Designing a nanobody against a DUF2726 domain-containing protein

A glutamate on a beta strand stands out at this site, offering a binder both hydrogen bonds and a surface to pack against, with a helix close by. It belongs to our target, a DUF2726 domain-containing protein from Bacillota. Every structure and every verdict on binding here comes from computation, not experiment.

The target sequence, possibly one domain of the protein: MGLRPQDWTLLALVFMATLFWLFRKRRRVRGKRPDQGSAPTVQLLESAGYKVLKVKPAVDVQMDIGENSFRFELKSDYLVARSDGRRYLVCVYRDGKGMRLQSKMWRNALLRDVLAFRVAGIVVLNMEKETLQQVSFRV

The starting nanobody: QVQLAESGGGLVQPGGSLRLSCSASGGFDSIKAMGWYRQAPGKQRELVASIFLYEGGSTNYADSVKGRFTISRDNVEKRVYLEMNNLKPEDTAVYYCNALSQDKFYWGQGTQVTVSS

Modelled complex:
Amino acid sequence: MGLRPQDWTLLALVFMATLFWLFRKRRRVRGKRPDQGSAPTVQLLESAGYKVLKVKPAVDVQMDIGENSFRFELKSDYLVARSDGRRYLVCVYRDGKGMRLQSKMWRNALLRDVLAFRVAGIVVLNMEKETLQQVSFRV
Amino acid sequence: QVQLAESGGGLVQPGGSLRLSCSASGGFDSIKAMGWYRQAPGKQRELVASIFLYEGGSTNYADSVKGRFTISRDNVEKRVYLEMNNLKPEDTAVYYCNALSQDKFYWGQGTQVTVSS
């Protein structure tokens, strides 16, 4: 099956549109590039199979109430990816306090962040207990 | 409860080679990842190499050891090796094995590696 010149131009346009769309998606979450440093949090995440994509990721939210408009940010500690391409936010805790004890507020904030950042879930990293737990939601 | 035991450390001349071994006991079925950290005197502990035991066993290396060190695993015995070649004085450190099991990180007691002429 030979391709006509018109078919080549169509394939090129689809390819360029796909690249544009992919790059556009990548830029929705703001954040710093991970340092070349050896931050203990980053090292634990990477040893557990998560690649750190952004440090202190943020997304903008605009809330409209009638004629008034309010802007605010949602922030997290890290944006990471697993080898399958799924992305997660990381919440880092540095004390022994059980974050599940604030379950209603905490659950609501995690779900909000999953939806706002368009990630597959949250990784909870406790540096004092040295635990790493992955949180996901099913609706 | 995972218990980790390192072996294979010692004194070696620059350019030499060593092979570290880490054996794991307890909790074998739930080990997701194993790896090696090192800590030189007066410095912070740093990740040297890790191997993720799911999804094809992907490996990760610190830039300072790429091409010189190789991490591998014996899947039957839940043991991890670190082959260290072309050793340099800056590789001198205490090397710690670690493992991620049941959502918790576990650490060995460490083995000394000294690279000196």

Numbering is sequential along each chain, with no antibody scheme. That glutamate is target Glu130, and the binder's CDR3 runs alongside it, with Asp103, Lys104 and Phe105 bonding to the backbone of target Leu132, Lys129 and Glu130, respectively. From the framework, Trp107 also bonds to Glu130, while Tyr37 and Leu47 hold Gln43 on the target helix. CDR2 covers the end of that helix and reaches target Arg82. This design is our current lead, and a script picks the edits.

We begin with Ser50Thr + Glu55Asn + Leu100Glu, and predicted binding is far weaker. In the lead, Ser50 rests on target Ser47, Glu55 forms a salt bridge with target Arg82, and Leu100 covers target Ala48. The candidate has no reliable pose, so we can only suspect the lost ion pair or the new charge beside a nonpolar surface.

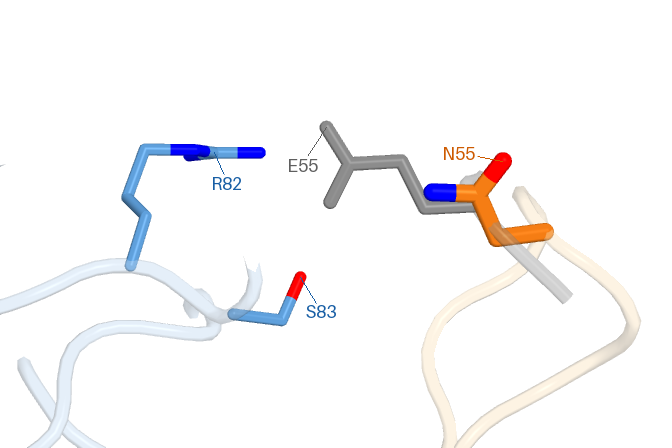
Glu55Asn on the lead's pose, with the old side chain gray, the new one orange, and target Arg82 and Ser83 blue. Throughout, dashed lines are the polar contacts of just the one model drawn; the discussion ignores those that don't recur across predictions.

With Phe52Ser + Leu100Ile + Asp103Asn, predicted affinity falls sharply, and the binder's placement becomes uncertain. The ring of Phe52 spans target Ala48, Gly49 and Arg82, which serine could hardly do. But the residues meeting target Ala48 and Leu132 from CDR3 change too, so we cannot assign blame.

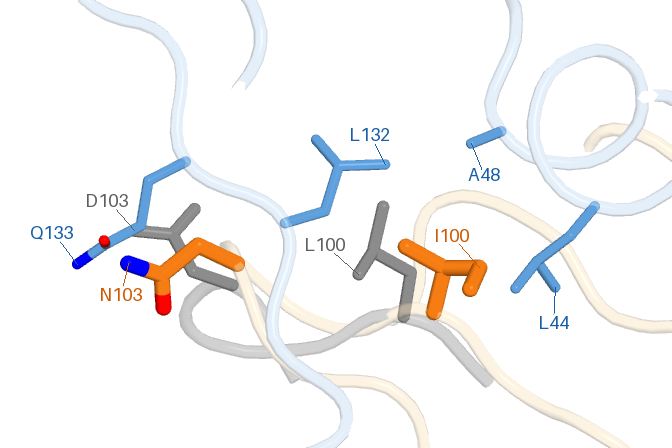
Asp103Asn and Leu100Ile with target Leu44, Ala48, Leu132 and Gln133.

Gly56Ser leaves predicted binding about the same. Neither residue at this CDR2 position keeps a lasting contact with the target, so the added hydroxyl seems to have nothing to engage. The lead stays.

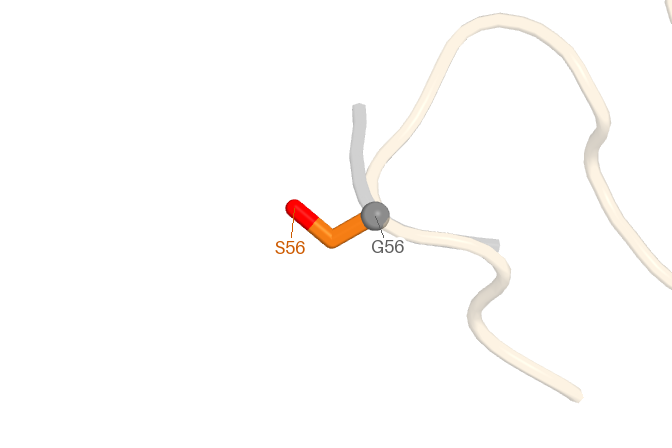
Gly56Ser, with no target residue near enough to draw.

Next comes Ala33Ile, in CDR1, which underperforms in silico. Alanine only grazes target Ser47, whereas isoleucine presses against both Ser47 and Ala48. Meanwhile binder Phe52 loses its contact with Ala48. The larger side chain apparently competes with a neighbour for one small patch.

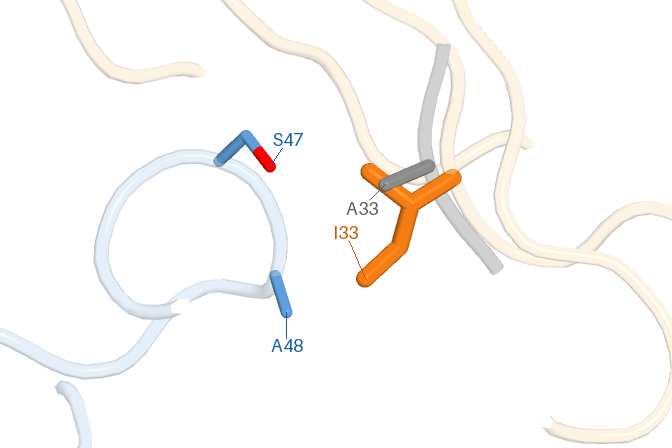
Ala33Ile beside target Ser47 and Ala48.

Under Phe52Met + Leu100Asn + Asp103Glu, the modelled interface deteriorates badly, leaving no trustworthy pose. Two hydrophobic partners of target Ala48 change, one becoming flexible and the other polar, while the acid beside target Leu132 lengthens. Any of these might disturb the fit.

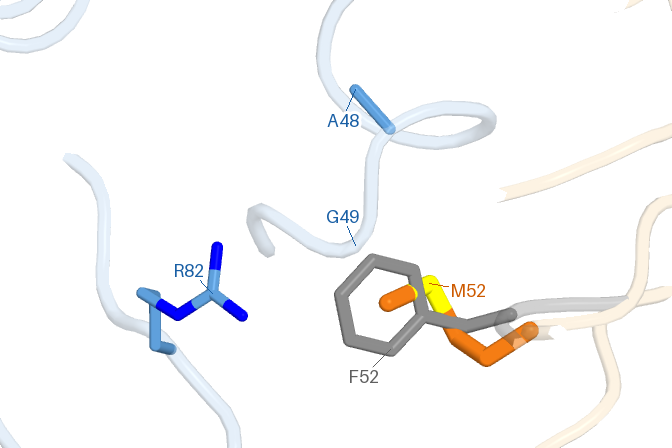
Phe52Met on the lead's pose, with target Ala48, Gly49 and Arg82.

Now take Phe52Ser + Glu55Asp + Lys104Asn. Predicted binding is much weaker, with no clear docking. All three side chains shorten, which could cost the ring's packing, the salt bridge to target Arg82, and the lysine's contacts with target Lys129 and Thr131.

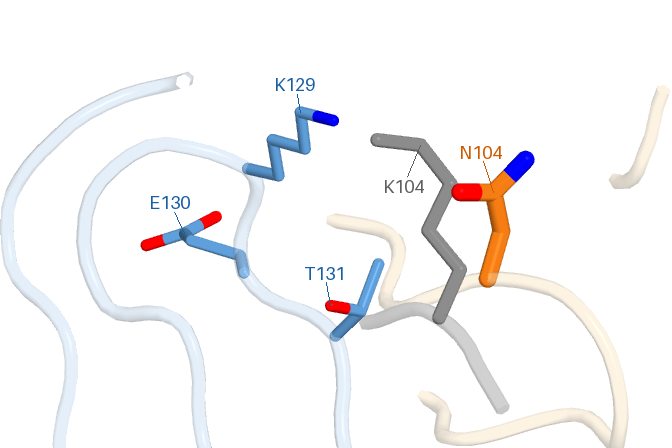
Lys104Asn on the lead's pose, with target Lys129, Glu130 and Thr131.

Phe105Tyr adds a single hydroxyl, and predicted affinity falls steeply. The lead's phenylalanine nestles against target Leu44, Glu130 and Leu132, bridging helix and strand. Tyrosine yields no dependable pose; a reasonable inference is that this leucine-lined space has neither room nor a partner for a polar tip.

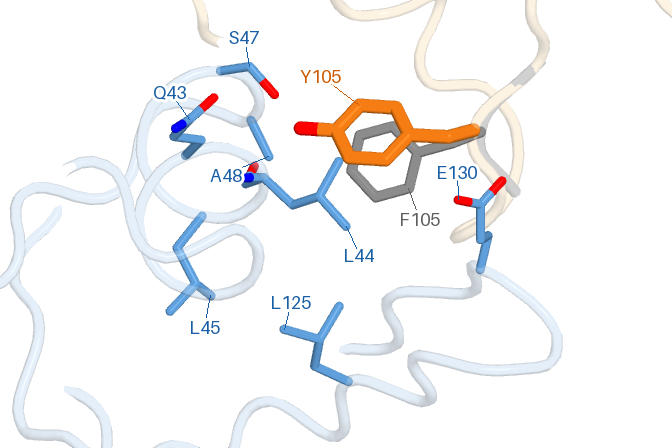
Phe105Tyr on the lead's pose, among target residues including Leu44, Ala48, Leu125 and Glu130.

Asp103Leu, also alone, underperforms in silico by a wide margin. Aspartate pairs its backbone with target Leu132 and lies against Leu132 and Gln133. Leucine might seem a natural partner for another leucine, yet the complex cannot be placed with confidence. Perhaps its bulk upsets the loop shape needed for backbone pairing.

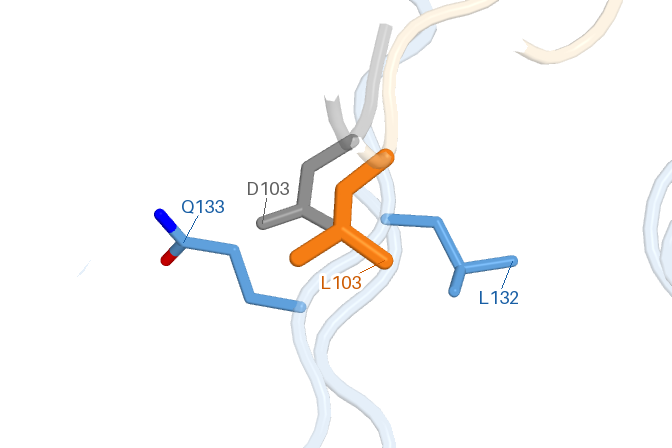
Asp103Leu beside target Leu132 and Gln133.

For Glu55Ser + Asp103Tyr + Phe105Leu, predicted binding is far weaker and no settled pose emerges. The candidate removes the charge facing target Arg82, adds bulk beside target Leu132 and gives up the ring on target Leu44. We cannot separate these effects.

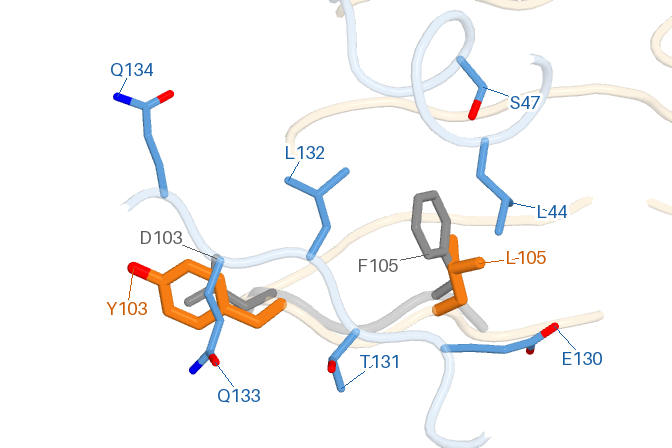
Phe105Leu and Asp103Tyr on the lead's pose, near target Leu44, Ser47 and Glu130 through Gln134.

Glu55Gly + Asp103Ile + Phe105Asn changes the same positions, and the modelled interface deteriorates severely. With no credible pose, we lean on chemistry: glycine cannot form the salt bridge, branched isoleucine may strain the loop, and asparagine is a poor match for the target's leucines.

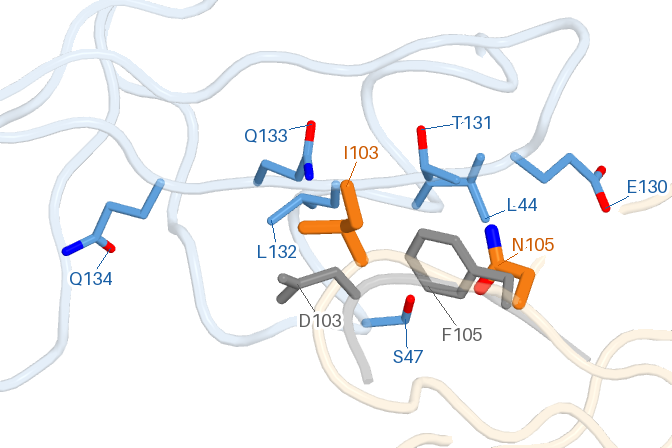
Phe105Asn and Asp103Ile on the lead's pose, near target Leu44, Ser47 and Glu130 through Gln134.

With Phe52His + Glu55Lys + Leu100Thr, predicted affinity falls a long way, and the docking is unresolved. Lysine would face target Arg82 with a like charge, and two partners of target Ala48 become more polar. Repulsion and poorer packing are both plausible.

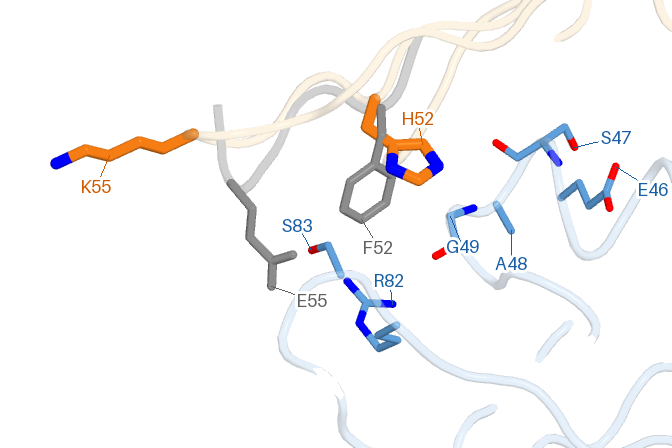
Phe52His and Glu55Lys on the lead's pose, with target residues including Ala48, Gly49 and Arg82.

Lys104Val on its own makes predicted binding much weaker. Lysine bonds to the backbone of target Lys129 and lies along Thr131, while the valine candidate finds no convincing position. A long side chain with a hydrogen-bonding tip probably matters here.

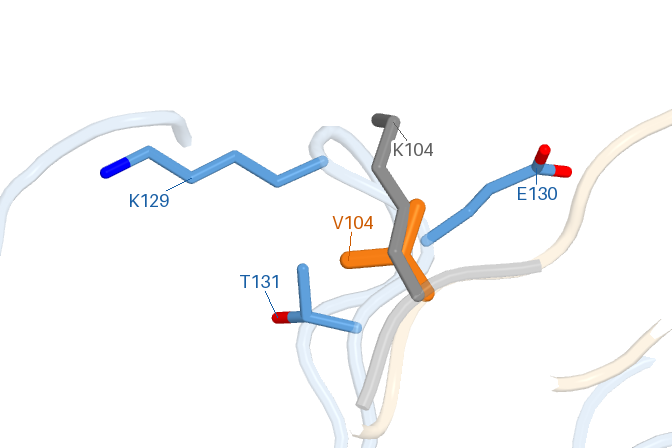
Lys104Val on the lead's pose, with target Lys129, Glu130 and Thr131.

Turning to CDR1, we have Met34Val, and predicted affinity rises. Neither methionine nor valine touches the target consistently, so direct contacts do not explain the gain. This position usually points into a nanobody's core and might influence how the loop sits. The candidate becomes the current lead.

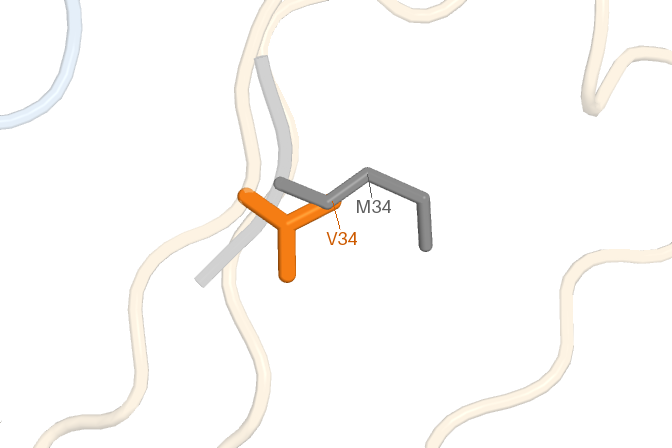
Met34Val, with no target residue close enough to show.

On that background, Ala33Pro + Ser50Asp + Asn98Gln underperforms heavily in silico, without a reliable pose. In the lead, Ala33 now rests on target Ala48, Ser50 meets target Ser47, and Asn98 brushes target Leu44 and Ser47. A constrained backbone, a new charge or a longer amide could each be awkward so near the helix.

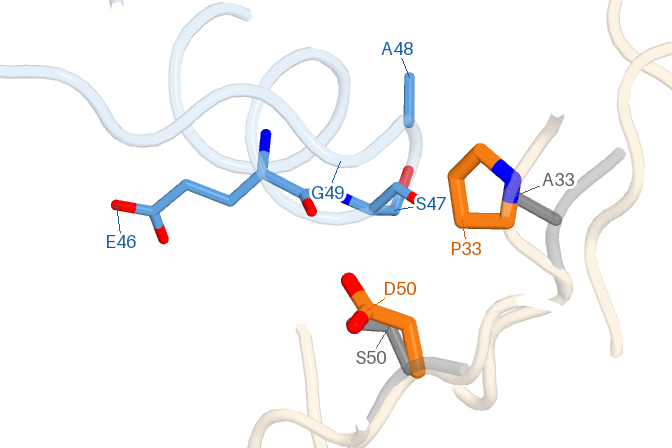
Ala33Pro and Ser50Asp on the lead's pose, with target Glu46 through Gly49.

With Ala33Ser + Phe52Val + Asp103Gly, the modelled interface improves. Ser33 keeps the contact with target Ala48 and adds a hydrogen bond to the backbone of target Ser47. Val52 only skims the surface that phenylalanine covered. Gly103 gives up packing against target Gln133 but retains the backbone bond to Leu132. The new hydrogen bond is an attractive explanation, though no candidate isolates it. All three edits join Met34Val in the current lead.

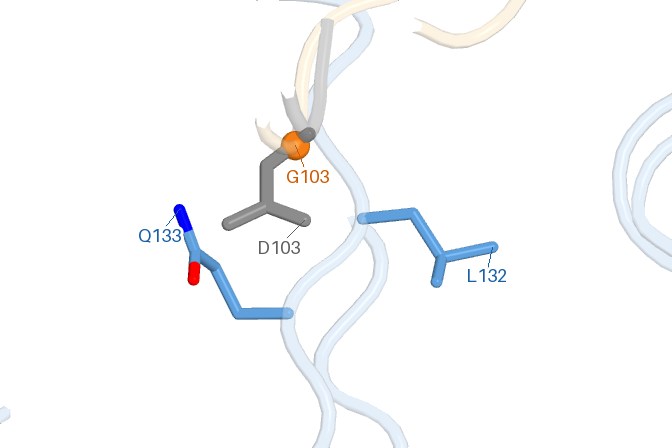
Asp103Gly beside target Leu132 and Gln133.

Phe105Gly follows, and predicted affinity falls drastically, with no well-defined complex. Glycine could in principle keep the backbone bond to target Glu130, but it has nothing to set against Leu44 and Leu132. This suggests that the ring itself is needed.

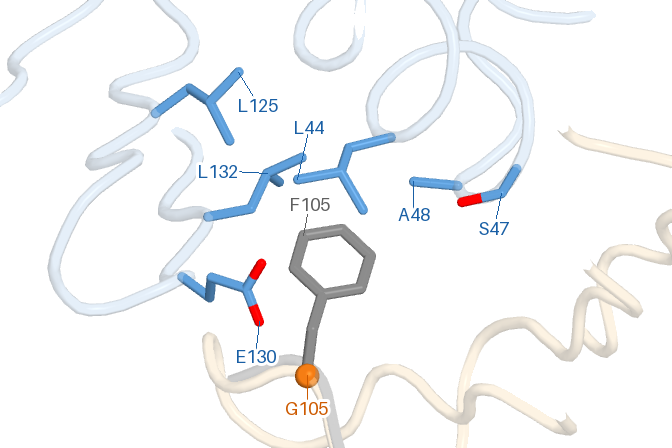
Phe105Gly on the lead's pose, with target residues including Leu44, Glu130 and Leu132.

Ser50Ala + Gly103Asp + Lys104Arg leaves predicted affinity essentially level. Ala50 meets target Ser47 as serine did, and Arg104 reproduces the lysine's contacts with target Lys129 and Thr131. Asp103 keeps the backbone pairing and gains packing and a hydrogen bond with target Gln133, yet the set brings no net benefit. The lead is unchanged.

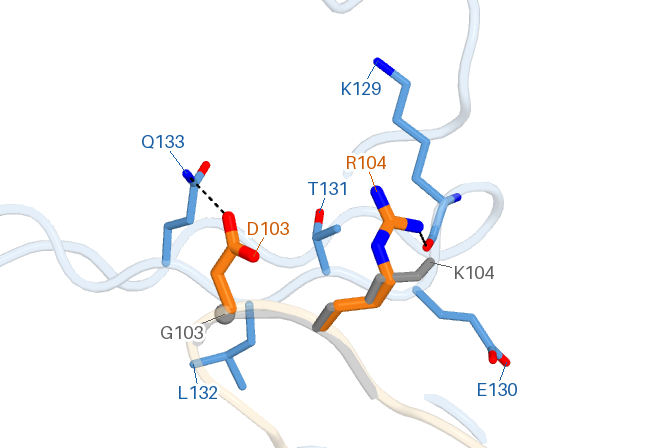
Gly103Asp and Lys104Arg along target Lys129 through Gln133.

The best design is therefore Ala33Ser + Met34Val + Phe52Val + Asp103Gly, with a confidently modelled interface and far stronger predicted binding than the start.

Its sequence: QVQLAESGGGLVQPGGSLRLSCSASGGFDSIKSVGWYRQAPGKQRELVASIVLYEGGSTNYADSVKGRFTISRDNVEKRVYLEMNNLKPEDTAVYYCNALSQGKFYWGQGTQVTVSS

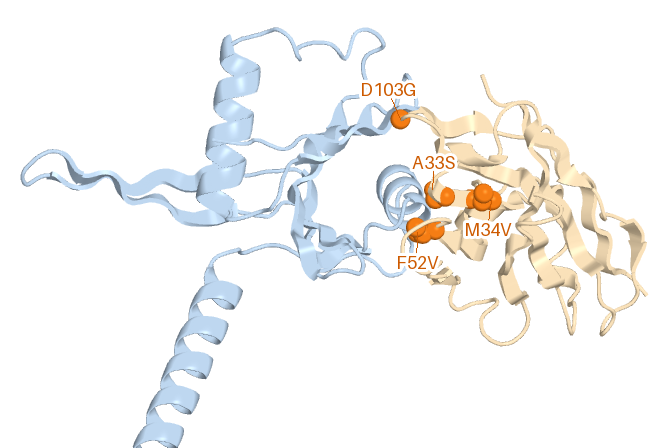
The final complex, with the target pale blue, the binder pale orange and the side chains that differ from the start as orange spheres.

So what does this target want? Along its strand, the predictions favor backbone pairing from binder positions 103 and 105, with phenylalanine at 105 against target Leu44 and Leu132. They favor a long, positive side chain at 104, lysine or apparently arginine, and accept glycine or aspartate at 103. Framework Tyr37, Leu47 and Trp107, never edited, supply hydrogen bonds to target Gln43 and Glu130.

Against the helix, the predictions favor small binder residues: serine at 33, and serine or alanine at 50. Valine is preferred to methionine at 34, and the ring at 52 is dispensable, at least alongside Ser33 and Gly103. Glu55 and Leu100 are prudent to keep, though they change only in groups. What the predictions most clearly discourage is isoleucine at 33, leucine at 103, valine at 104, and either removing the ring at 105 or giving it a hydroxyl.